# Fitting an antibody to a Capnocytophaga PIN domain nuclease

How can a binder satisfy many charges while also covering exposed hydrophobic side chains? This largely helical site on a Capnocytophaga PIN domain nuclease poses that problem, with aspartates and glutamates lying among leucines, isoleucines and aromatic rings.

Target sequence: MIVIADSNIFFGSLIAPNGELASILKDKNMQFMAPDYIIEEVKDHLDTIKKKRKKDKTNRQILADLALLLKNITVVPLEDLSNKNIQKAFSIVKDIDEDDYPFIAMHLQYKHKIWSRDEDLIEGLTQKGYGHFFTSTEELKKHLYKKKK

Starting antibody Fv: VH: DVQLQESGPSLVKPSQTLSLTCSVTGDLITIDKWSWIRKFPGNRLEYMGYVFFQGRTFYNPSLKSRISITRDTSKNQYYLDLNSVTTEDTATYYCANKGAKYWGQGTLVTVSA VL: DIVLTQSPATLSVTPGNSVSLSCRASQSVGKNLHWYQQKSHESPRLLIKYATKRASGIPSRFSGSGSGTDFTLSINSVETEDFGMYFCQQRFSRLPTFGGGTKLEIK

This is the structural model for those sequences.
Amino acid sequence: MIVIADSNIFFGSLIAPNGELASILKDKNMQFMAPDYIIEEVKDHLDTIKKKRKKDKTNRQILADLALLLKNITVVPLEDLSNKNIQKAFSIVKDIDEDDYPFIAMHLQYKHKIWSRDEDLIEGLTQKGYGHFFTSTEELKKHLYKKKK
Amino acid sequence: DVQLQESGPSLVKPSQTLSLTCSVTGDLITIDKWSWIRKFPGNRLEYMGYVFFQGRTFYNPSLKSRISITRDTSKNQYYLDLNSVTTEDTATYYCANKGAKYWGQGTLVTVSA
Amino acid sequence: DIVLTQSPATLSVTPGNSVSLSCRASQSVGKNLHWYQQKSHESPRLLIKYATKRASGIPSRFSGSGSGTDFTLSINSVETEDFGMYFCQQRFSRLPTFGGGTKLEIK
């Protein structure tokens, strides 16, 4: 099972490295993809990540943590996505949150579901008939439970 | 704060290799795209290429047989090698991250006999 | 390659007035169009990313608009530190390209 992880999965994992999101993201029975866009998103939100952490870390330390998370994740440059899929993704999501088009484009191209915690994005796309793009933390937990059996 | 600084020769003879170093402080080079961009006389900017995660590269097709961009993560540096230069390679060379939020100061490289 | 055409090449303005700079792409780049300022003897400075989003630390007098092929950088109430070169860049295609620039100079 290959799953596309959104920026909020990485934010949560960097904020709480021993939390549920981080545990799932690091589980070797999962295969994750992410657009390189998440690197820019983390860099743009370093102050927010630092504020929400229990233990202080510098920007350098948080980015080192990100590099470790990405070591076993397939990071796809946006340039590898087709123009057709980029344009379609932008059209689908621009009235909800145009910044999320990279994740939609990856789904259109690779057909893997998106693991997102962005309720506005999920609700907005579900109302447009695109709810099937997404998977949930509960679905991933069920998958991991089966794999361990 | 992220800072980038170019270093290398300011004068290179035709047919030689232009070699530049970009030193990065305040950020790790391991996970972003780290670029070389040059500005010709007359204010024309040209994107030369990048080195990326796990050492993957992209090169401008117009340069692809002459260009090499490499990195050394232990020194937090990345490098430009441009082979077989001509006077048309005279430009100010910048290092930058690909999002181009951070740029080096630029270094003028003159190619002349 | 995607060609970006900036106009005008030179724009003379009295401080306090507002201006608009144009960038036109030879084919659609969606919103993957970015604006830079470069003053004499300085490195380029990112102003606007993804057509409309100000980069951190950029004053609110700078704004961007457009999508597809036609893009505008607007500067409300130009200040003396705003004079210099302005470049657009697309990152839609695998090879990023730059416009030829607009010089903003004091009238």
């Amino acid at each position: 099972m290959i799953v596309i992880a959104d920026s909020n999965i990485f934010f949560g994992s960097l904020i709480a490295p021993n939390g549920e999101l981080a545990s799932i993201l690091k589980d070797k029975n999962m295969q994750f993809m992410a657009p390189d866009y998440i690197i820019e998103e983390v860099k743009d939100h370093l102050d927010t990540i630092k504020k929400k952490r229990k233990k202080d870390k510098t920007n350098r330390q948080i980015l080192a943590d990100l590099a470790l998370l990405l070591k076993n994740i397939t990071v796809v440059p946006l340039e590898d996505l087709s123009n057709k899929n980029i344009q379609k993704a932008f059209s689908i999501v621009k009235d909800i949150d145009e910044d999320d088009y990279p994740f939609i484009a990856m789904h259109l191209q690779y057909k893997h579901k998106i693991w997102s915690r962005d309720e506005d994005l999920i609700e907005g796309l579900t109302q447009k008939g695109y709810g099937h793009f997404f998977t949930s933390t509960e679905e991933l937990k069920k998958h991991l439970y089966k794999k361990k059996k | 704060d992220v800072q980038l600084q170019e270093s290398g020769p300011s004068l290179v003879k035709p047919s030689q290799t232009l070699s530049l170093t970009c030193s990065v402080t305040g950020d790790l080079i391991t996970i972003d795209k780290w670029s070389w961009i040059r500005k010709f006389p007359g204010n024309r900017l040209e994107y030369m290429g990048y080195v990326f995660f796990q050492g993957r590269t992209f090169y401008n097709p117009s340069l692809k047989s002459r260009i090499s961009i490499t990195r050394d993560t232990s020194k937090n540096q990345y490098y430009l090698d441009l082979n077989s230069v001509t006077t048309e390679d005279t430009a100010t060379y910048y290092c930058a991250n690909k999002g181009a939020k951070y740029w080096g100061q630029g270094t003028l490289v003159t190619v002349s006999a | 390659d995607i060609v970006l055409t900036q106009s005008p090449a030179t724009l003379s303005v009295t401080p306090g007035n507002s201006v608009s700079l144009s960038c036109r792409a030879s084919q659609s780049v969606g919103k993957n169009l970015h604006w830079y300022q470069q003053k004499s003897h300085e490195s380029p400075r990112l102003l606007i990313k993804y057509a409309t989003k100000r980069a951190s630390g950029i004053p609110s007098r700078f704004s961007g608009s457009g999508s597809g092929t036609d893009f505008t950088l607007s500067i409300n109430s130009v200040e003396t530190e705003d004079f210099g070169m302005y470049f657009c860049q697309q990152r839609f295609s695998r090879l990023p390209t730059f416009g030829g620039g607009t010089k903003l100079e004091i009238k």

Binder residues are marked HC (heavy chain) or LC (light chain) and numbered sequentially along each chain; unmarked residues belong to the target. All structures are models, and each verdict on binding is computed from them, not measured. Every mutant is built on and compared with the template, the best design so far.

## Serine in place of LC Asn32, leucine in place of LC Arg54

Q: What do these mutations in CDR-L1 and CDR-L2 do together?

A: Predicted binding is about the same, so the template stays. LC Asn32 only grazes Tyr101, and serine makes no lasting contact. Neither side chain at LC position 54 engages the target.

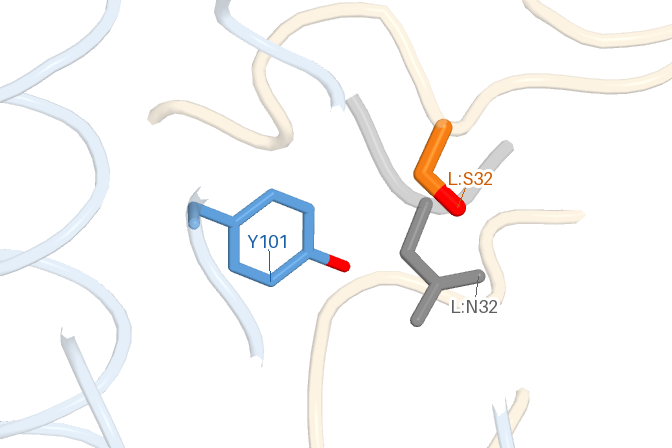
Serine in place of LC Asn32 near Tyr101, with the old side chain gray, the new one orange and target residues blue. Dashes in these pictures mark polar contacts in a single prediction; the text follows the consensus of the predictions, so the two can differ.

## Histidine in place of HC Asp32, threonine in place of LC Phe92

Q: How does this pairing in CDR-H1 and CDR-L3 fare?

A: It is predicted to weaken binding greatly and is dropped. In the template, HC Asp32 forms a salt bridge with Lys43, while LC Phe92 rests against Asn83 and Gln87. The mutant cannot be placed reliably. Losing either the charge or the ring could be responsible.

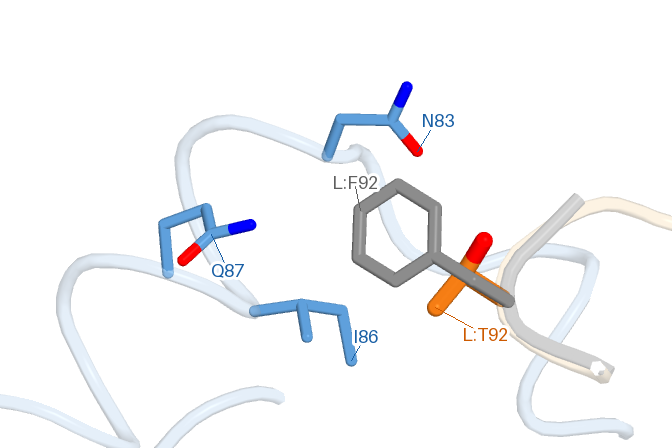
Threonine in place of LC Phe92, overlaid on the template's pose, with Asn83, Ile86 and Gln87.

## Phenylalanine in place of LC Gly30, methionine in place of LC Asn32

Q: What happens when CDR-L1 gains hydrophobic bulk?

A: The mutant comes out ahead in the prediction and becomes the template. Where glycine offered no stable contact, LC Phe30 lies against Gln87 and Phe90. LC Met32 turns a glancing touch on Tyr101 into packing against both it and Ile86. Burying more nonpolar surface probably helps, though neither mutation can be credited alone.

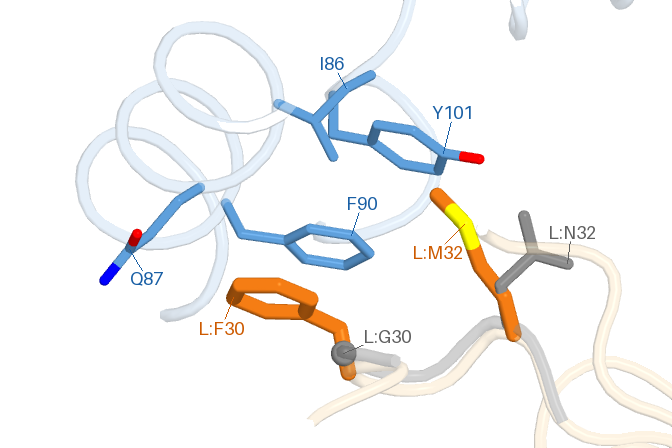
Phenylalanine in place of LC Gly30 and methionine in place of LC Asn32, with Ile86, Gln87, Phe90 and Tyr101.

## Phenylalanine in place of HC Asp27

Q: Does an aromatic ring suit this CDR-H1 position?

A: It is expected to reduce affinity sharply and is not kept. HC Asp27 pairs with Lys43, whereas the mutant has no dependable pose. A ring cannot offer the lysine a polar oxygen, which may explain the loss.

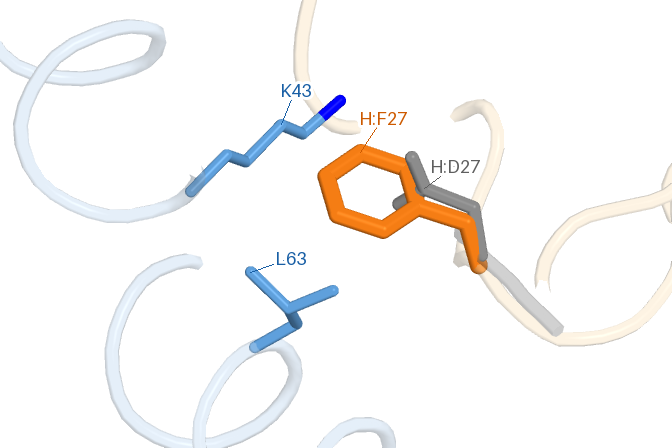
Phenylalanine in place of HC Asp27, overlaid on the template's pose, with Lys43 and Leu63.

## Serine in place of HC Phe52

Q: What follows from a small polar residue here in CDR-H2?

A: The mutant falls far behind in the prediction and is discarded. HC Phe52 nestles against Asp36, Val75 and Pro77; with serine, the binder's placement is uncertain. Serine is presumably too small and polar to cover that surface.

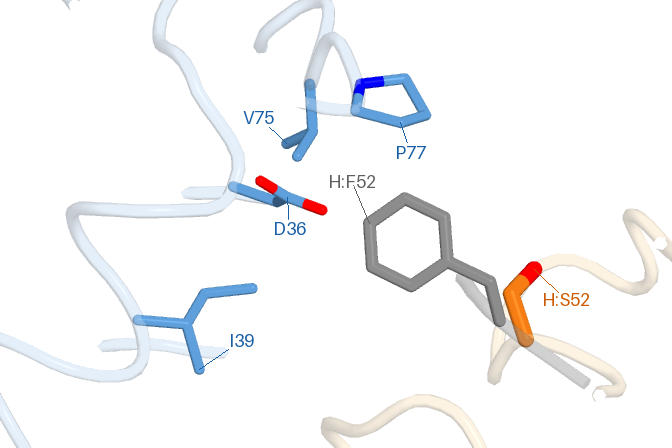
Serine in place of HC Phe52, with Asp36, Ile39, Val75 and Pro77.

## Histidine in place of LC Arg94

Q: How does this exchange in CDR-L3 turn out?

A: Expected affinity hardly moves, and arginine stays. LC Arg94 leans on Glu79 and forms a salt bridge with Asp80. Histidine gives up the bridge but still packs against Glu79 and hydrogen-bonds to its backbone, apparently an even trade.

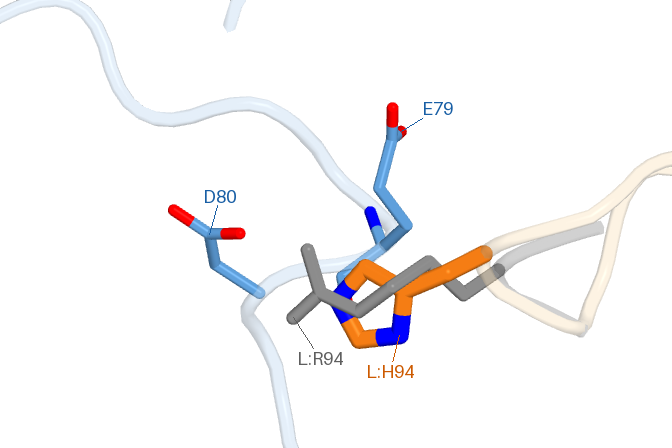
Histidine in place of LC Arg94, with Glu79 and Asp80.

## Tyrosine in place of HC Lys33

Q: What comes of trading this CDR-H1 charge for a phenol ring?

A: The mutation is predicted to strengthen binding and joins the template. Lysine forms salt bridges with Asp36 and Glu79 and touches Pro77; tyrosine packs against Asp36 and hydrogen-bonds to it. Glu79 loses a hydrogen bond from HC Tyr50 but pairs with HC Lys98, and HC Phe52 reaches Ile39. The ring seems to add packing while another lysine takes over the charge pairing.

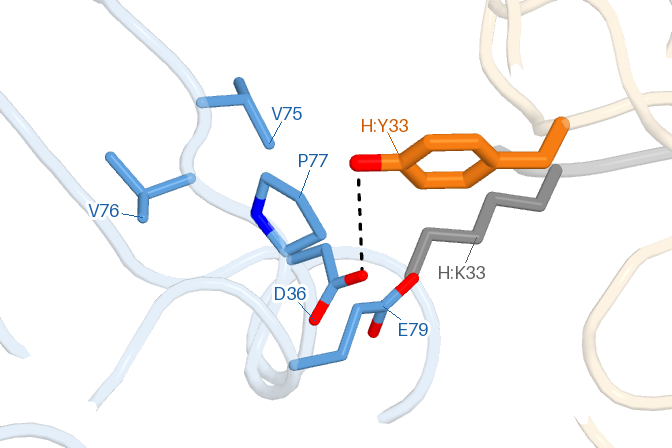
Tyrosine in place of HC Lys33, with Asp36, Val75, Val76, Pro77 and Glu79.

## Glutamate in place of LC Lys31

Q: What does reversing this CDR-L1 charge do?

A: It is expected to hurt binding, so lysine remains. LC Lys31 only brushes Glu98 in this template, but glutamate brings a like charge close to it. Repulsion probably outweighs the hydrogen bond that HC Tyr50 regains with Glu79.

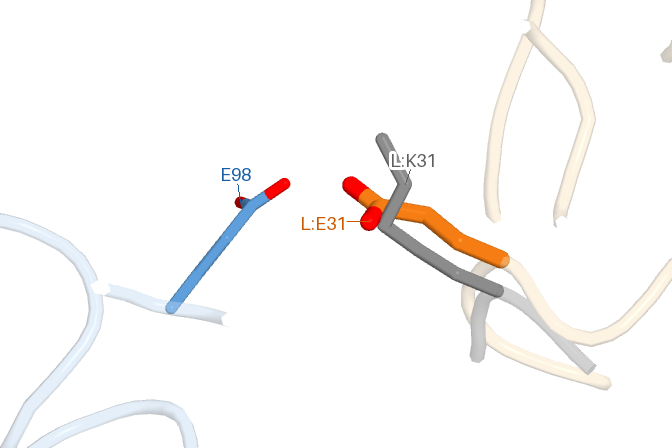
Glutamate in place of LC Lys31, with Glu98.

## Serine in place of HC Tyr50

Q: How does shrinking this CDR-H2 side chain play out?

A: The mutant comes out behind in the prediction and is set aside. HC Tyr50 scarcely meets Glu79, and serine has no consistent contact. However, HC Tyr33 shifts from Asp36 to Pro77, and HC Phe52 leaves Ile39. The ring may serve to brace its neighbors.

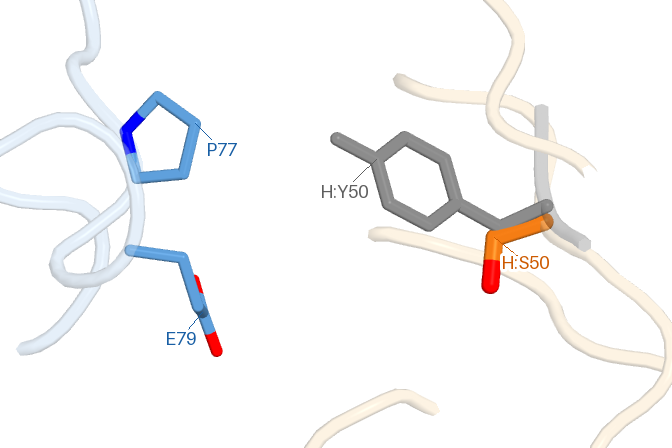
Serine in place of HC Tyr50, with Pro77 and Glu79.

## Methionine in place of HC Asp27

Q: How does a flexible nonpolar chain do at this CDR-H1 position?

A: Predicted binding weakens greatly, and aspartate is retained. HC Asp27 just skims Leu63 in this template, so its contacts do not explain the size of the loss. As with phenylalanine, no trustworthy pose emerges, suggesting that the position needs polarity.

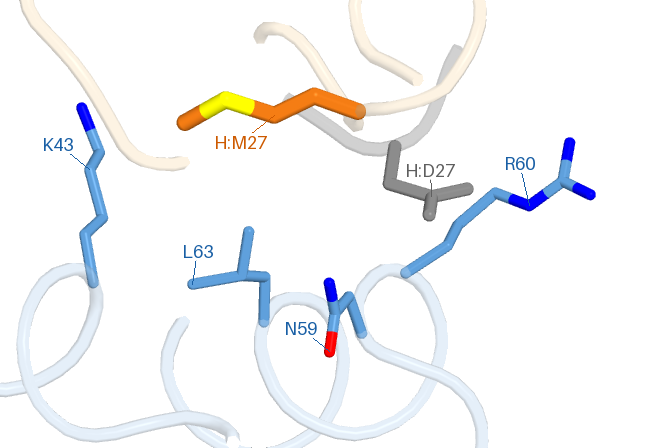
Methionine in place of HC Asp27, with Lys43, Asn59, Arg60 and Leu63.

## Lysine in place of LC Tyr50

Q: What does a positive charge do here in CDR-L2?

A: The prediction is essentially level, and the template stands. Tyrosine packs against Glu40 and hydrogen-bonds to it; lysine forms a salt bridge instead, while HC Ile31 picks up Ile39. Glu40 appears to accept either partner.

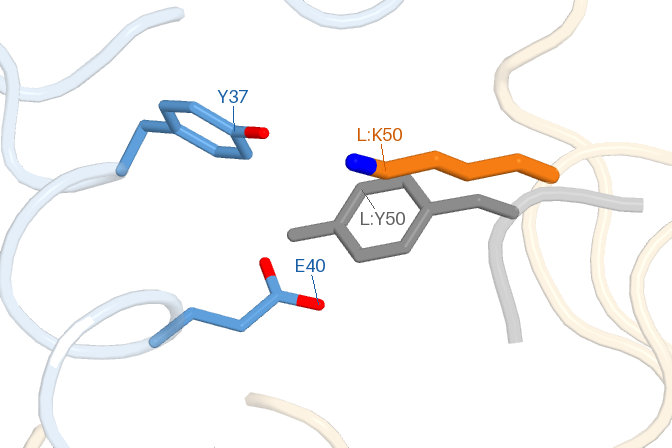
Lysine in place of LC Tyr50, with Tyr37 and Glu40.

## Tryptophan in place of HC Ile31

Q: What is the effect of a larger hydrophobic residue at this CDR-H1 position?

A: It is expected to reduce affinity and is not adopted. HC Ile31 fits against Leu63, Leu66 and Ala67, and its backbone hydrogen-bonds to Lys43. Tryptophan keeps only Ala67. HC Tyr33 also loses its hydrogen bond to Asp36, and HC Phe52 its contact with Ile39, as though the indole were too bulky to settle in.

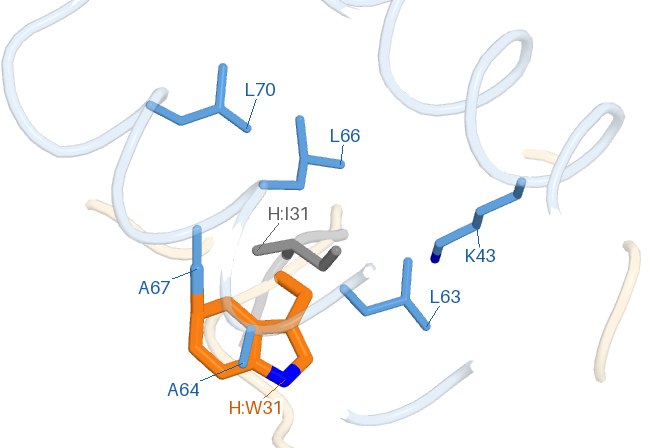
Tryptophan in place of HC Ile31, with Lys43, Leu63, Ala64, Leu66, Ala67 and Leu70.

## Glutamine in place of HC Asp27, proline in place of HC Arg56

Q: How do these CDR-H1 and CDR-H2 mutations combine?

A: Predicted affinity is roughly unchanged, and neither is carried forward. Where aspartate skimmed Leu63, glutamine packs against it and hydrogen-bonds to Lys43. Proline forfeits arginine's contact with Pro77 and its salt bridge with Asp80.

Elsewhere, HC Lys101 and HC Tyr102 meet Lys43, and HC Ile31 reaches Leu70, but links to Asp36, Ile39 and Glu40 are lost. Gains and losses may cancel. Still, HC position 27 seems to tolerate a neutral polar residue.

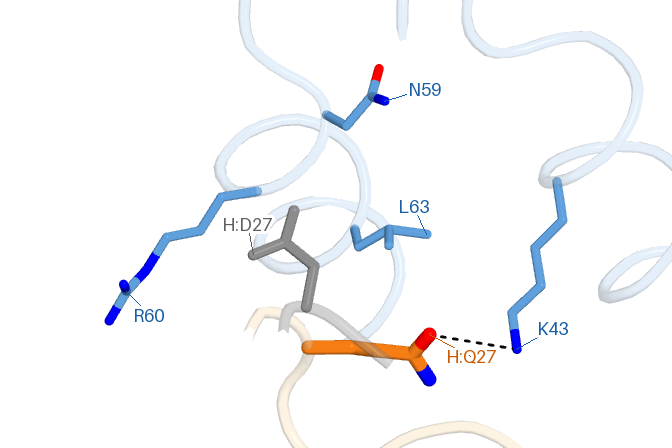
Glutamine in place of HC Asp27, with Lys43, Asn59, Arg60 and Leu63.

## Lysine in place of HC Tyr50

Q: What happens with a positive charge at this CDR-H2 position?

A: The mutation is predicted to weaken binding, so tyrosine stays. Lysine converts a marginal touch on Glu79 into a salt bridge, which does not explain the decline. Together with the serine result, this suggests that the ring has a structural role.

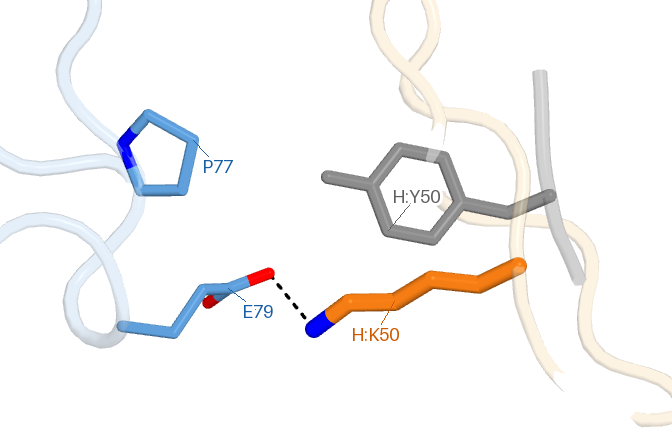
Lysine in place of HC Tyr50, with Pro77 and Glu79.

## Arginine in place of LC Phe92

Q: What does exchanging this CDR-L3 ring for a guanidinium group do?

A: It is expected to enhance affinity greatly and gives a new template. Phenylalanine simply rests on Asn83. Arginine hydrogen-bonds to Asn83 and to the backbone of Glu79 and Leu81, and packs against Ile86. Its reach and hydrogen-bond donors likely suit the exposed backbone carbonyls. Meanwhile, HC Gln54 packs against Val75 and bonds to its backbone, and LC Phe30 meets Asn83.

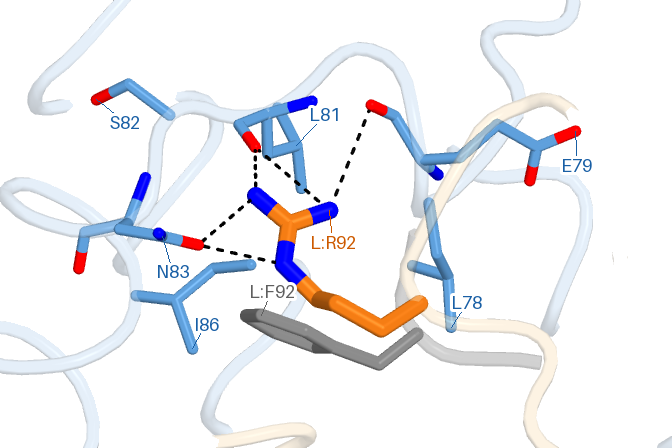
Arginine in place of LC Phe92, with Leu78, Glu79, Leu81, Ser82, Asn83 and Ile86.

## The best design overall

The final template carries HC Tyr33, LC Phe30, LC Met32 and LC Arg92. It comes out far ahead of the start in the prediction, with a confidently modeled interface.

Final sequences: VH: DVQLQESGPSLVKPSQTLSLTCSVTGDLITIDYWSWIRKFPGNRLEYMGYVFFQGRTFYNPSLKSRISITRDTSKNQYYLDLNSVTTEDTATYYCANKGAKYWGQGTLVTVSA VL: DIVLTQSPATLSVTPGNSVSLSCRASQSVFKMLHWYQQKSHESPRLLIKYATKRASGIPSRFSGSGSGTDFTLSINSVETEDFGMYFCQQRRSRLPTFGGGTKLEIK

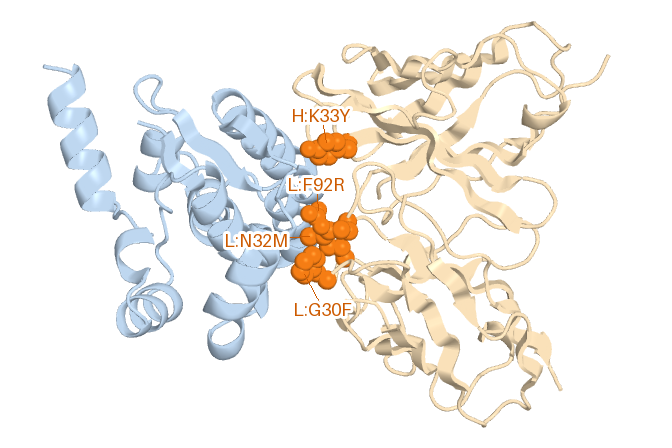
The whole final complex, with the target pale blue, the binder pale orange and side chains that differ from the start as orange spheres.

## What this target wants

The predictions favor well-fitted hydrophobic side chains on the nonpolar patches: isoleucine at HC position 31 against Leu63, Leu66 and Ala67, and phenylalanine at HC position 52 against Ile39 and Val75. They also favor LC Phe30 and LC Met32, tested only as a pair, over the surface around Ile86, Phe90 and Tyr101.

Among the polar contacts, they favor arginine at LC position 92 for the backbone of Glu79 and Leu81, and tyrosine at HC position 33 beside Asp36, with HC Tyr50 as a likely support. Lys43 appears to want polar partners, supplied by HC Asp27 and HC Asp32. LC positions 50 and 94 tolerate the alternative donors tried.

The models argue against nonpolar residues at HC position 27, tryptophan at HC position 31, serine at HC position 50 or 52, and a negative charge facing Glu98. Even on this acidic surface, a new salt bridge does not guarantee better predicted binding, especially when it costs a ring.